Client: My target is an Imm-5-like domain-containing protein: MPKIKRKTLGYSGKASTLICELQDLMETQSEATLRKWCLDFAEHKILEIFEKRCPFENRPRNALQMARNCLNGSTDLFAVKDVLMKDCDVAARELNSDPAAQAAARAIGQATSSIHILNHTLEMFFYAAAAIAFDRVGLNAEKDVYDNITDEVCADYTADLQAIAIVNDANPAKIVWKKCQQR

The starting minibinder is: MKKEYYPVIFFLYDYDEEYVEKLAEDMAEYVKENLGDVDVNDIEVEEFEEVLKKYGVNPDDVDVDFFVFENEE

Predicted complex (target, then binder):
Amino acid sequence: MPKIKRKTLGYSGKASTLICELQDLMETQSEATLRKWCLDFAEHKILEIFEKRCPFENRPRNALQMARNCLNGSTDLFAVKDVLMKDCDVAARELNSDPAAQAAARAIGQATSSIHILNHTLEMFFYAAAAIAFDRVGLNAEKDVYDNITDEVCADYTADLQAIAIVNDANPAKIVWKKCQQR
Amino acid sequence: MKKEYYPVIFFLYDYDEEYVEKLAEDMAEYVKENLGDVDVNDIEVEEFEEVLKKYGVNPDDVDVDFFVFENEE
Repeated sequence: MPKIKRKTLGYSGKASTLICELQDLMETQSEATLRKWCLDFAEHKILEIFEKRCPFENRPRNALQMARNCLNGSTDLFAVKDVLMKDCDVAARELNSDPAAQAAARAIGQATSSIHILNHTLEMFFYAAAAIAFDRVGLNAEKDVYDNITDEVCADYTADLQAIAIVNDANPAKIVWKKCQQR
Repeated sequence: MKKEYYPVIFFLYDYDEEYVEKLAEDMAEYVKENLGDVDVNDIEVEEFEEVLKKYGVNPDDVDVDFFVFENEE
């Protein structure tokens, strides 16, 4: 059973600084704001990449709708937990032959699972950057091309959060960072 | 210029998060100690079969991806 390596976009020291600045902003915002931000980015920026490549695969779109329904209170997050946590990753597992679509499915899965695991709002970014990069330039571009795209995506994701951020939010999230995400 | 490798392991949703985090840390340490300065695109899942087995994880049941960070001080 062959397993295709996924390309993870490496960061220079500059990109690491950009991630730290995003994390600083995230720590000022409520859980609801962070989840909405992440779902919005996945739905508006990443789902299009996925669906143009996989027009008959509805699991990512359905999972996003279920996550949105949880966020707006119309669906119980535990009743749809399997959809939020698994469906995009199952779809991604089937896409070893299309790394851009696979990265897009992984990004969307991180966004939908953020309903249950808040730090997935940061993990989503890495798969989103990979999806955008692979869709734009494929797998064989030079490292600096991928670094530049990743910086662009980080700036776009940060700007989206800034656009909906609540200054001096009374209930900022208590984000539990994974060890690899600690500054 | 120090590279840090952080695996993400999919399909372990029923495992305790702290247990999965320790597994990921051991995988990252394996890369640093045994694989040197590697392009993450060259790392195969079979490199981790012994580490996964130590944690009772069947390699065929999971998918693994990597984040790579480069830090300067």

How does it sit?

Consultant: The structures and binding effects discussed here are all predicted rather than measured. The binder's second strand pairs with a target loop, its Val68 bonding backbone to backbone with target Tyr11. Binder Phe67 and Phe69 rest on target Phe126, binder Asp63 forms salt bridges with target Arg93 and Arg106, and binder Phe10 lies against target Asp89, Arg106 and Tyr127. This is our first reference.

Client: What happens to affinity when E17F+I43Q is introduced?

Consultant: Predicted affinity falls sharply. In the reference, binder Glu17 only grazes target Ile117, and binder Ile43 has no lasting contact. The variant cannot be placed reliably, so contacts don't explain the loss.

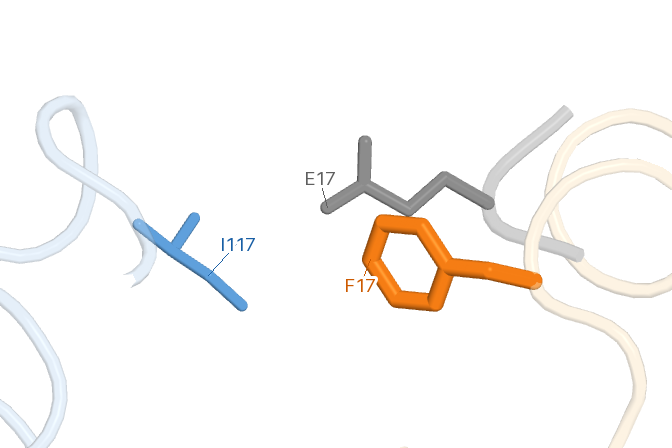
E17F overlaid on the reference pose near target Ile117, with the old side chain gray, the new one orange and the target blue. Throughout, dashed lines are the polar contacts of just the one model drawn; the text follows the consensus of the predictions, so the two can differ.

Client: How's binding affected by F10H?

Consultant: Very positively, by prediction, and this becomes the reference. Binder His10 keeps phenylalanine's packing partners and adds hydrogen bonds to target Asp89 and Tyr127. A compact ring with polar nitrogens probably suits this charged site better. Binder Tyr6 also gains contact with target Glu123 and Phe126, while binder Phe11 loses its packing.

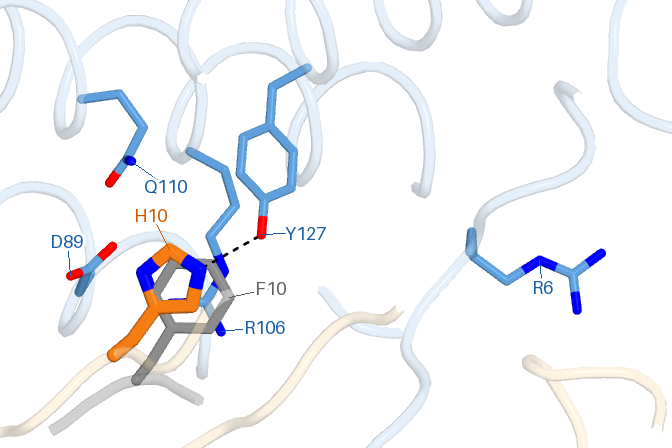
F10H with target Asp89, Arg106 and Tyr127.

Client: Does D63E make it bind better?

Consultant: No, it is predicted to bind worse. The longer acid still pairs with target Arg93 and Arg106, and trades target Lys3 for Arg6. However, binder Val62 loses its backbone hydrogen bond to target Arg93, so the extra length may displace the neighbouring backbone.

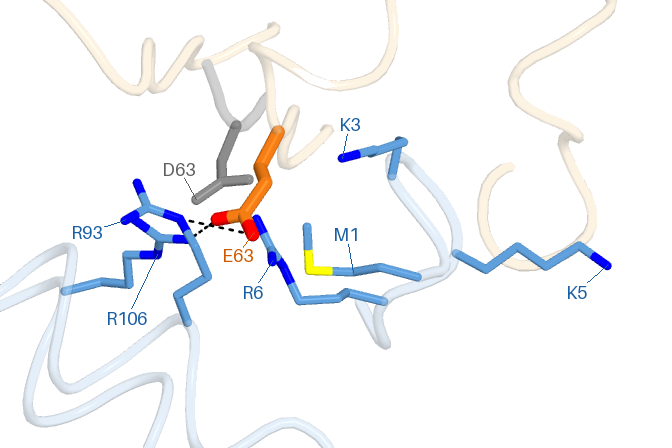
D63E with target Lys3, Arg6, Arg93 and Arg106.

Client: What verdict would you give D65H?

Consultant: Very unfavourable; computed binding drops steeply. Histidine keeps aspartate's hydrogen bond and packing with target Tyr127 and also touches target Arg106. No lost contact explains this, though removing a negative charge near target arginines may be costly.

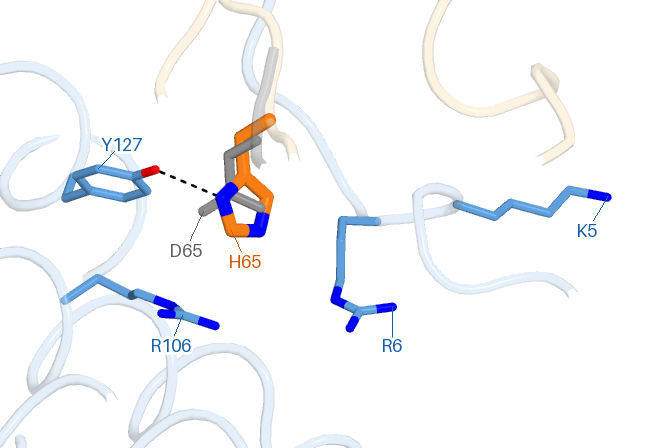
D65H with target Arg6, Arg106 and Tyr127.

Client: Does the Y5Q+H10Y design bind more tightly than the reference?

Consultant: No; modelled binding is much weaker. Binder Gln5 gives up a marginal contact with target Cys180. Binder Tyr10 still hydrogen-bonds to target Tyr127 but not Asp89, and binder Tyr6 leaves target Glu123 and Phe126. The larger ring may fit poorly, but either mutation could contribute.

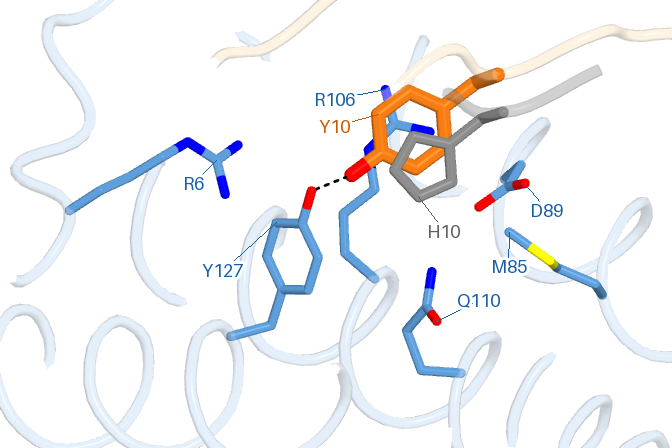
H10Y with target Asp89, Arg106 and Tyr127.

Client: What happens to affinity with D63T+V68W?

Consultant: It is expected to fall a long way. Binder Trp68 preserves the strand pairing and adds contact with target Gly10. Binder Thr63 hydrogen-bonds to target Arg93 but forfeits aspartate's salt bridges, which seems the likelier cost.

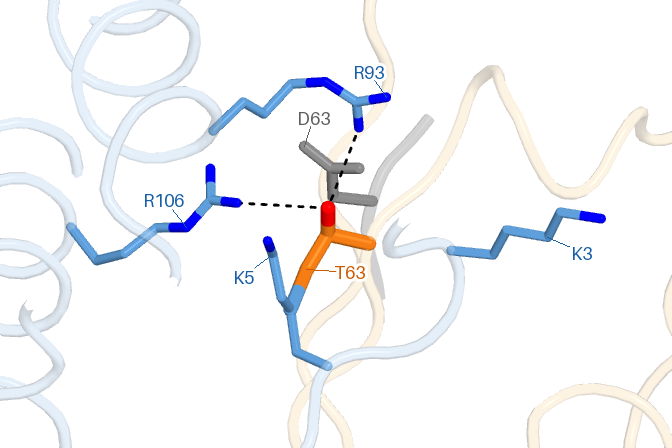
D63T with target Lys3, Arg93 and Arg106.

Client: How's binding affected by H10Y+F66I?

Consultant: Very negatively, the prediction says. Binder Tyr10 again lacks histidine's hydrogen bond to target Asp89, while binder Ile66 loses a glancing contact with target Lys7. Binder Val8 also leaves target Glu123. Suspicion falls on the tyrosine, though it isn't isolated.

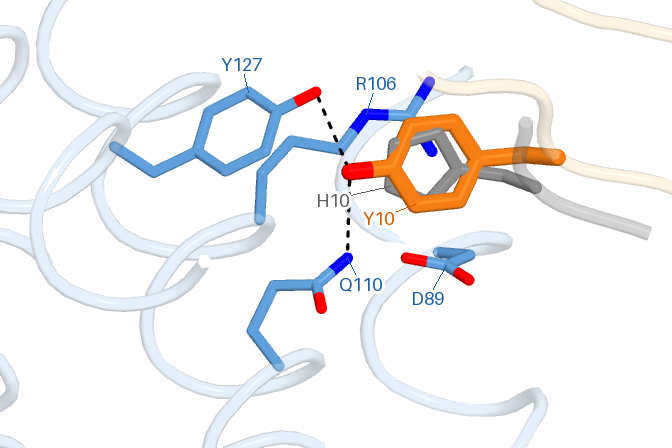
H10Y with target Asp89, Arg106, Gln110 and Tyr127.

Client: Does D65T+E70L improve binding?

Consultant: No, predicted binding is worse. Binder Thr65 retains the contacts with target Tyr127, and binder Leu70 keeps its backbone bond to target Tyr11, adding one to Gly13. The contacts show no obvious penalty; shedding acids beside a basic surface may matter.

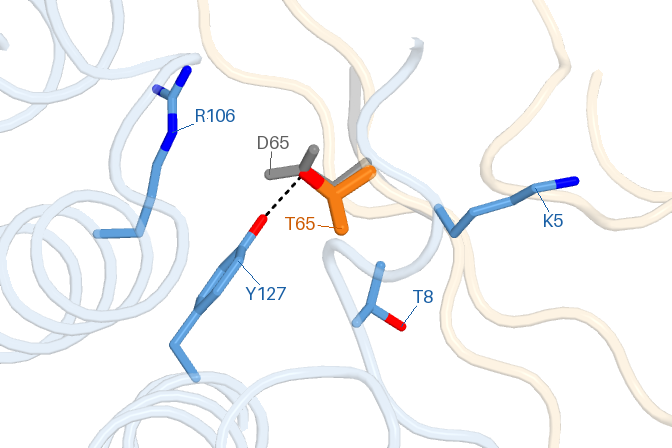
D65T with target Thr8, Arg106 and Tyr127.

Client: What's your verdict on H10N+Y13E?

Consultant: Unfavourable; modelled binding goes down. Binder Asn10 still touches target Asp89 and Arg106 but makes none of histidine's hydrogen bonds, suggesting polarity alone is insufficient. Binder Glu13 rests on target Met85, whereas tyrosine skimmed target Lys86, and may share the blame.

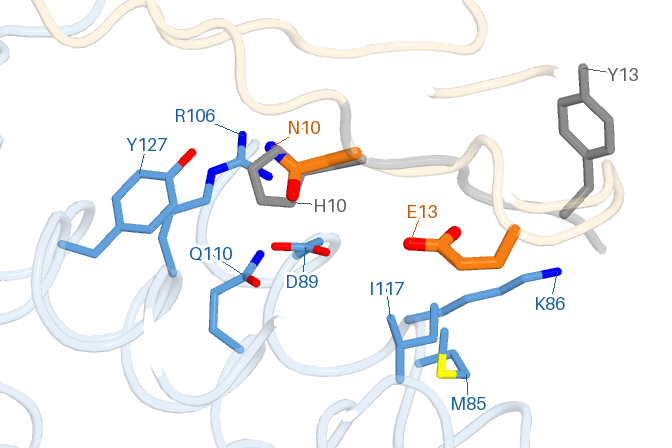
H10N+Y13E with target Met85, Lys86, Asp89 and Arg106.

Client: Does the A24K+F66I design bind more tightly?

Consultant: Yes, it is predicted to, and both mutations join the reference. Where alanine made no steady contact, binder Lys24 reaches from the first helix to form a salt bridge with target Glu123. Binder Ile66 hydrogen-bonds to target Thr8 through its backbone. The charge pair plausibly helps, but the pose also shifts, so credit is uncertain.

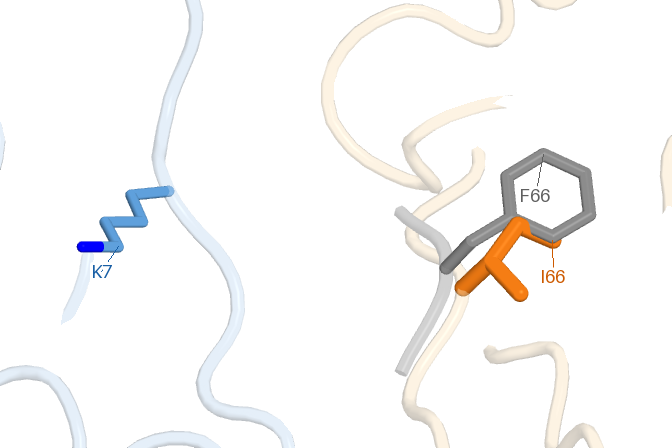
F66I with target Lys7.

Client: What happens to affinity with N41E+D63V?

Consultant: Computed affinity falls. Binder Asn41 hydrogen-bonds to target Thr8, whereas the longer glutamate hardly engages that loop. Binder Val63 cannot form aspartate's salt bridges to target Arg93 and Arg106, and the binder shifts. Either loss could matter.

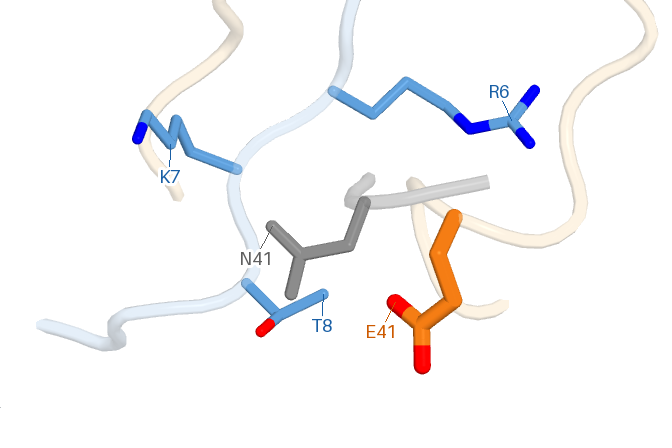
N41E with target Arg6, Lys7 and Thr8.

Client: How's binding affected by F11G+N71V?

Consultant: Positively, by prediction, so the reference takes on both. Binder position 11 makes little contact either way, and binder Val71 loses asparagine's hydrogen bond to target Ser16. The benefit may be indirect, perhaps through glycine's flexibility: binder His10 gains a hydrogen bond to target Arg106, binder Tyr13 engages target Lys81 and Met85, and binder Asp14 escapes the like charge of target Asp82, though it loses target Lys86.

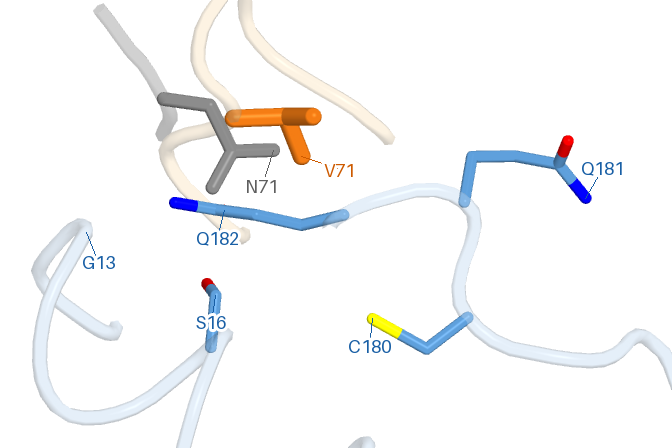
N71V with target Gly13 and Ser16.

Client: Does H10D+E70L make it bind better?

Consultant: No, it is expected to bind worse. Binder Asp10 gains salt bridges to target Arg6, Arg93 and Arg106, but loses target Tyr127 and brings its negative charge close to target Asp89. Binder Leu70 keeps the backbone bonds but drops the salt bridge to target Lys143. These costs apparently outweigh the new pairs.

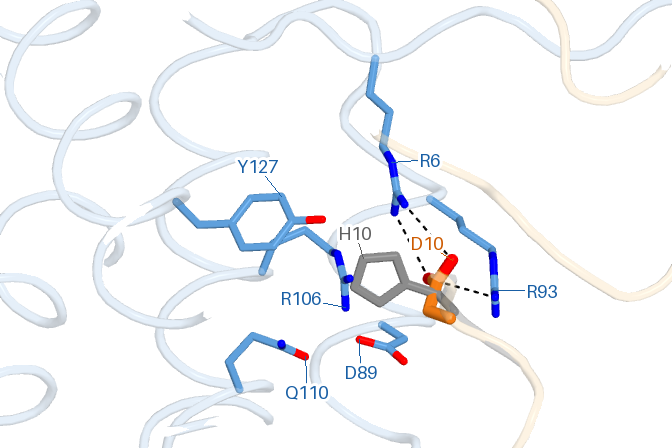
H10D with target Arg6, Asp89, Arg93 and Arg106.

Client: What verdict would you give H10S+N41D?

Consultant: Unfavourable; predicted binding declines. Binder Ser10 hydrogen-bonds to target Arg106 but seems too small to span target Asp89 and Tyr127 as histidine does. Binder Asp41 still bonds to target Thr8 and adds a salt bridge to target Lys7.

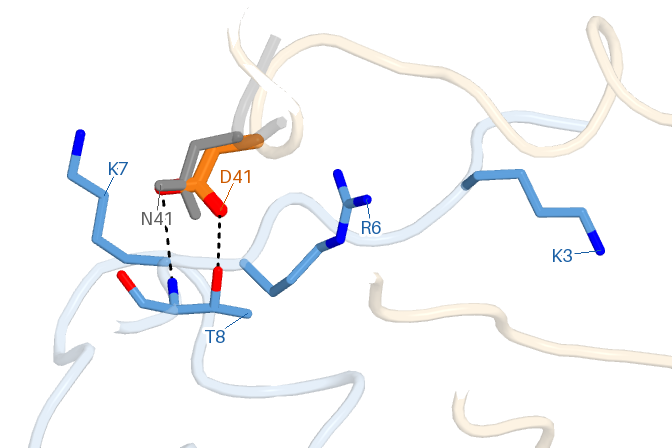
N41D with target Lys7 and Thr8.

Client: Does the H10Y+D63W design bind more tightly than the reference?

Consultant: No; computed binding is weaker. Binder Tyr10 lies against target Asp89 and Gln110 without histidine's hydrogen bonds. Binder Trp63 touches target Arg6, Arg93 and Arg106 without aspartate's salt bridges. Bulk appears a poor substitute for polar pairing here.

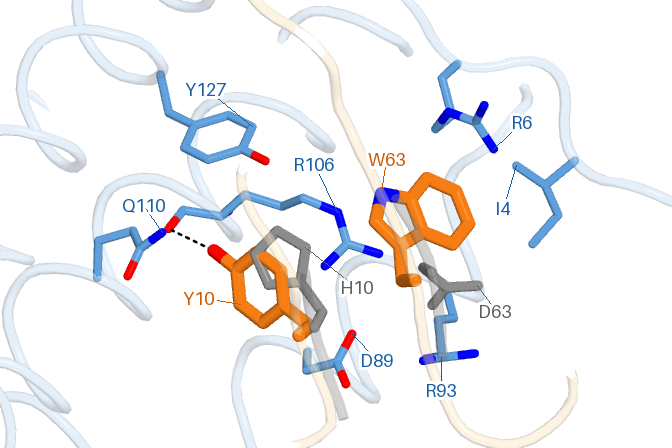
H10Y+D63W with target Asp89, Arg93, Arg106 and Gln110.

Client: What happens to affinity with N41D alone?

Consultant: Predicted affinity holds about steady, and the reference keeps Asn41. The similarly sized aspartate still hydrogen-bonds to target Lys7 and Thr8 and pairs with target Lys3, while binder His10 loses its bond to target Arg106. This points to serine as the likely liability in H10S+N41D.

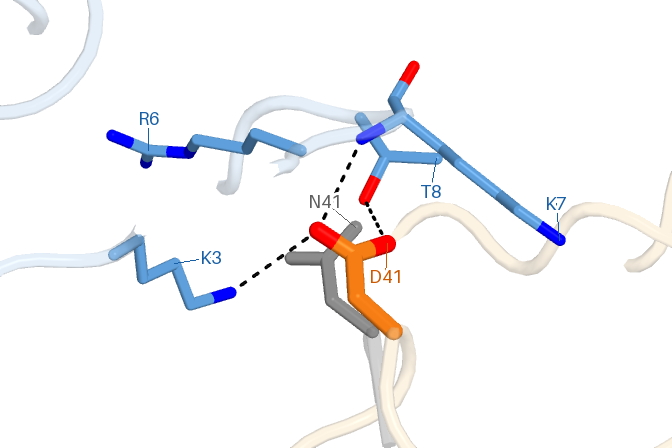
N41D with target Lys3, Arg6, Lys7 and Thr8.

Client: How's binding affected by M1S+K24Y?

Consultant: Very negatively, as modelled. Binder Ser1 loses only a faint contact with target Gly13. Binder Tyr24 rests on target Lys178, giving up lysine's salt bridge to target Glu123. The pose shifts, and binder Tyr13 and Asp14 lose their bonds to target Lys81. Losing the lysine is the likelier cause, though it isn't isolated.

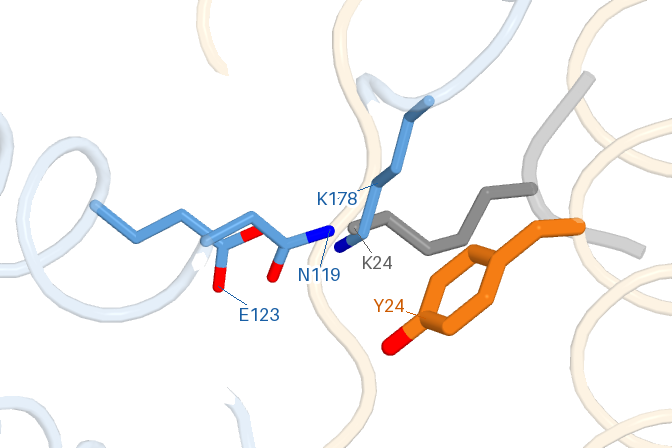
K24Y with target Asn119, Glu123 and Lys178.

Client: Which design ranks best overall?

Consultant: The one carrying F10H+F11G+A24K+F66I+N71V, predicted to bind far better than the start, with a confidently modelled interface: MKKEYYPVIHGLYDYDEEYVEKLKEDMAEYVKENLGDVDVNDIEVEEFEEVLKKYGVNPDDVDVDIFVFEVEE

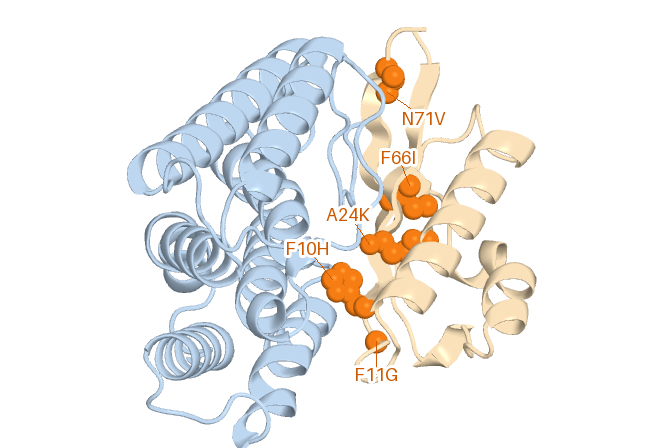
The final complex, target pale blue and binder pale orange, with side chains that differ from the start as orange spheres.

Client: So what does this target want from a binder?

Consultant: The predictions favour histidine at binder position 10 most clearly, hydrogen-bonding among target Asp89, Arg106 and Tyr127. They favour aspartate at binder 63, facing target Arg93 and Arg106, and at binder 65, beside target Tyr127. At binder 41, asparagine or aspartate serves. Binder Lys24, opposite target Glu123, and binder Gly11 look useful, although that evidence comes from paired mutations.

The favoured design also keeps the backbone pairing of binder Val68 and Glu70 with target Tyr11, and the rings of binder Tyr6, Phe67 and Phe69 around target Phe126, though those rings are never varied here.

The predictions argue against larger rings or smaller polar residues at binder 10, lengthening or neutralising binder Asp63, and removing the charge at binder 24 or 65.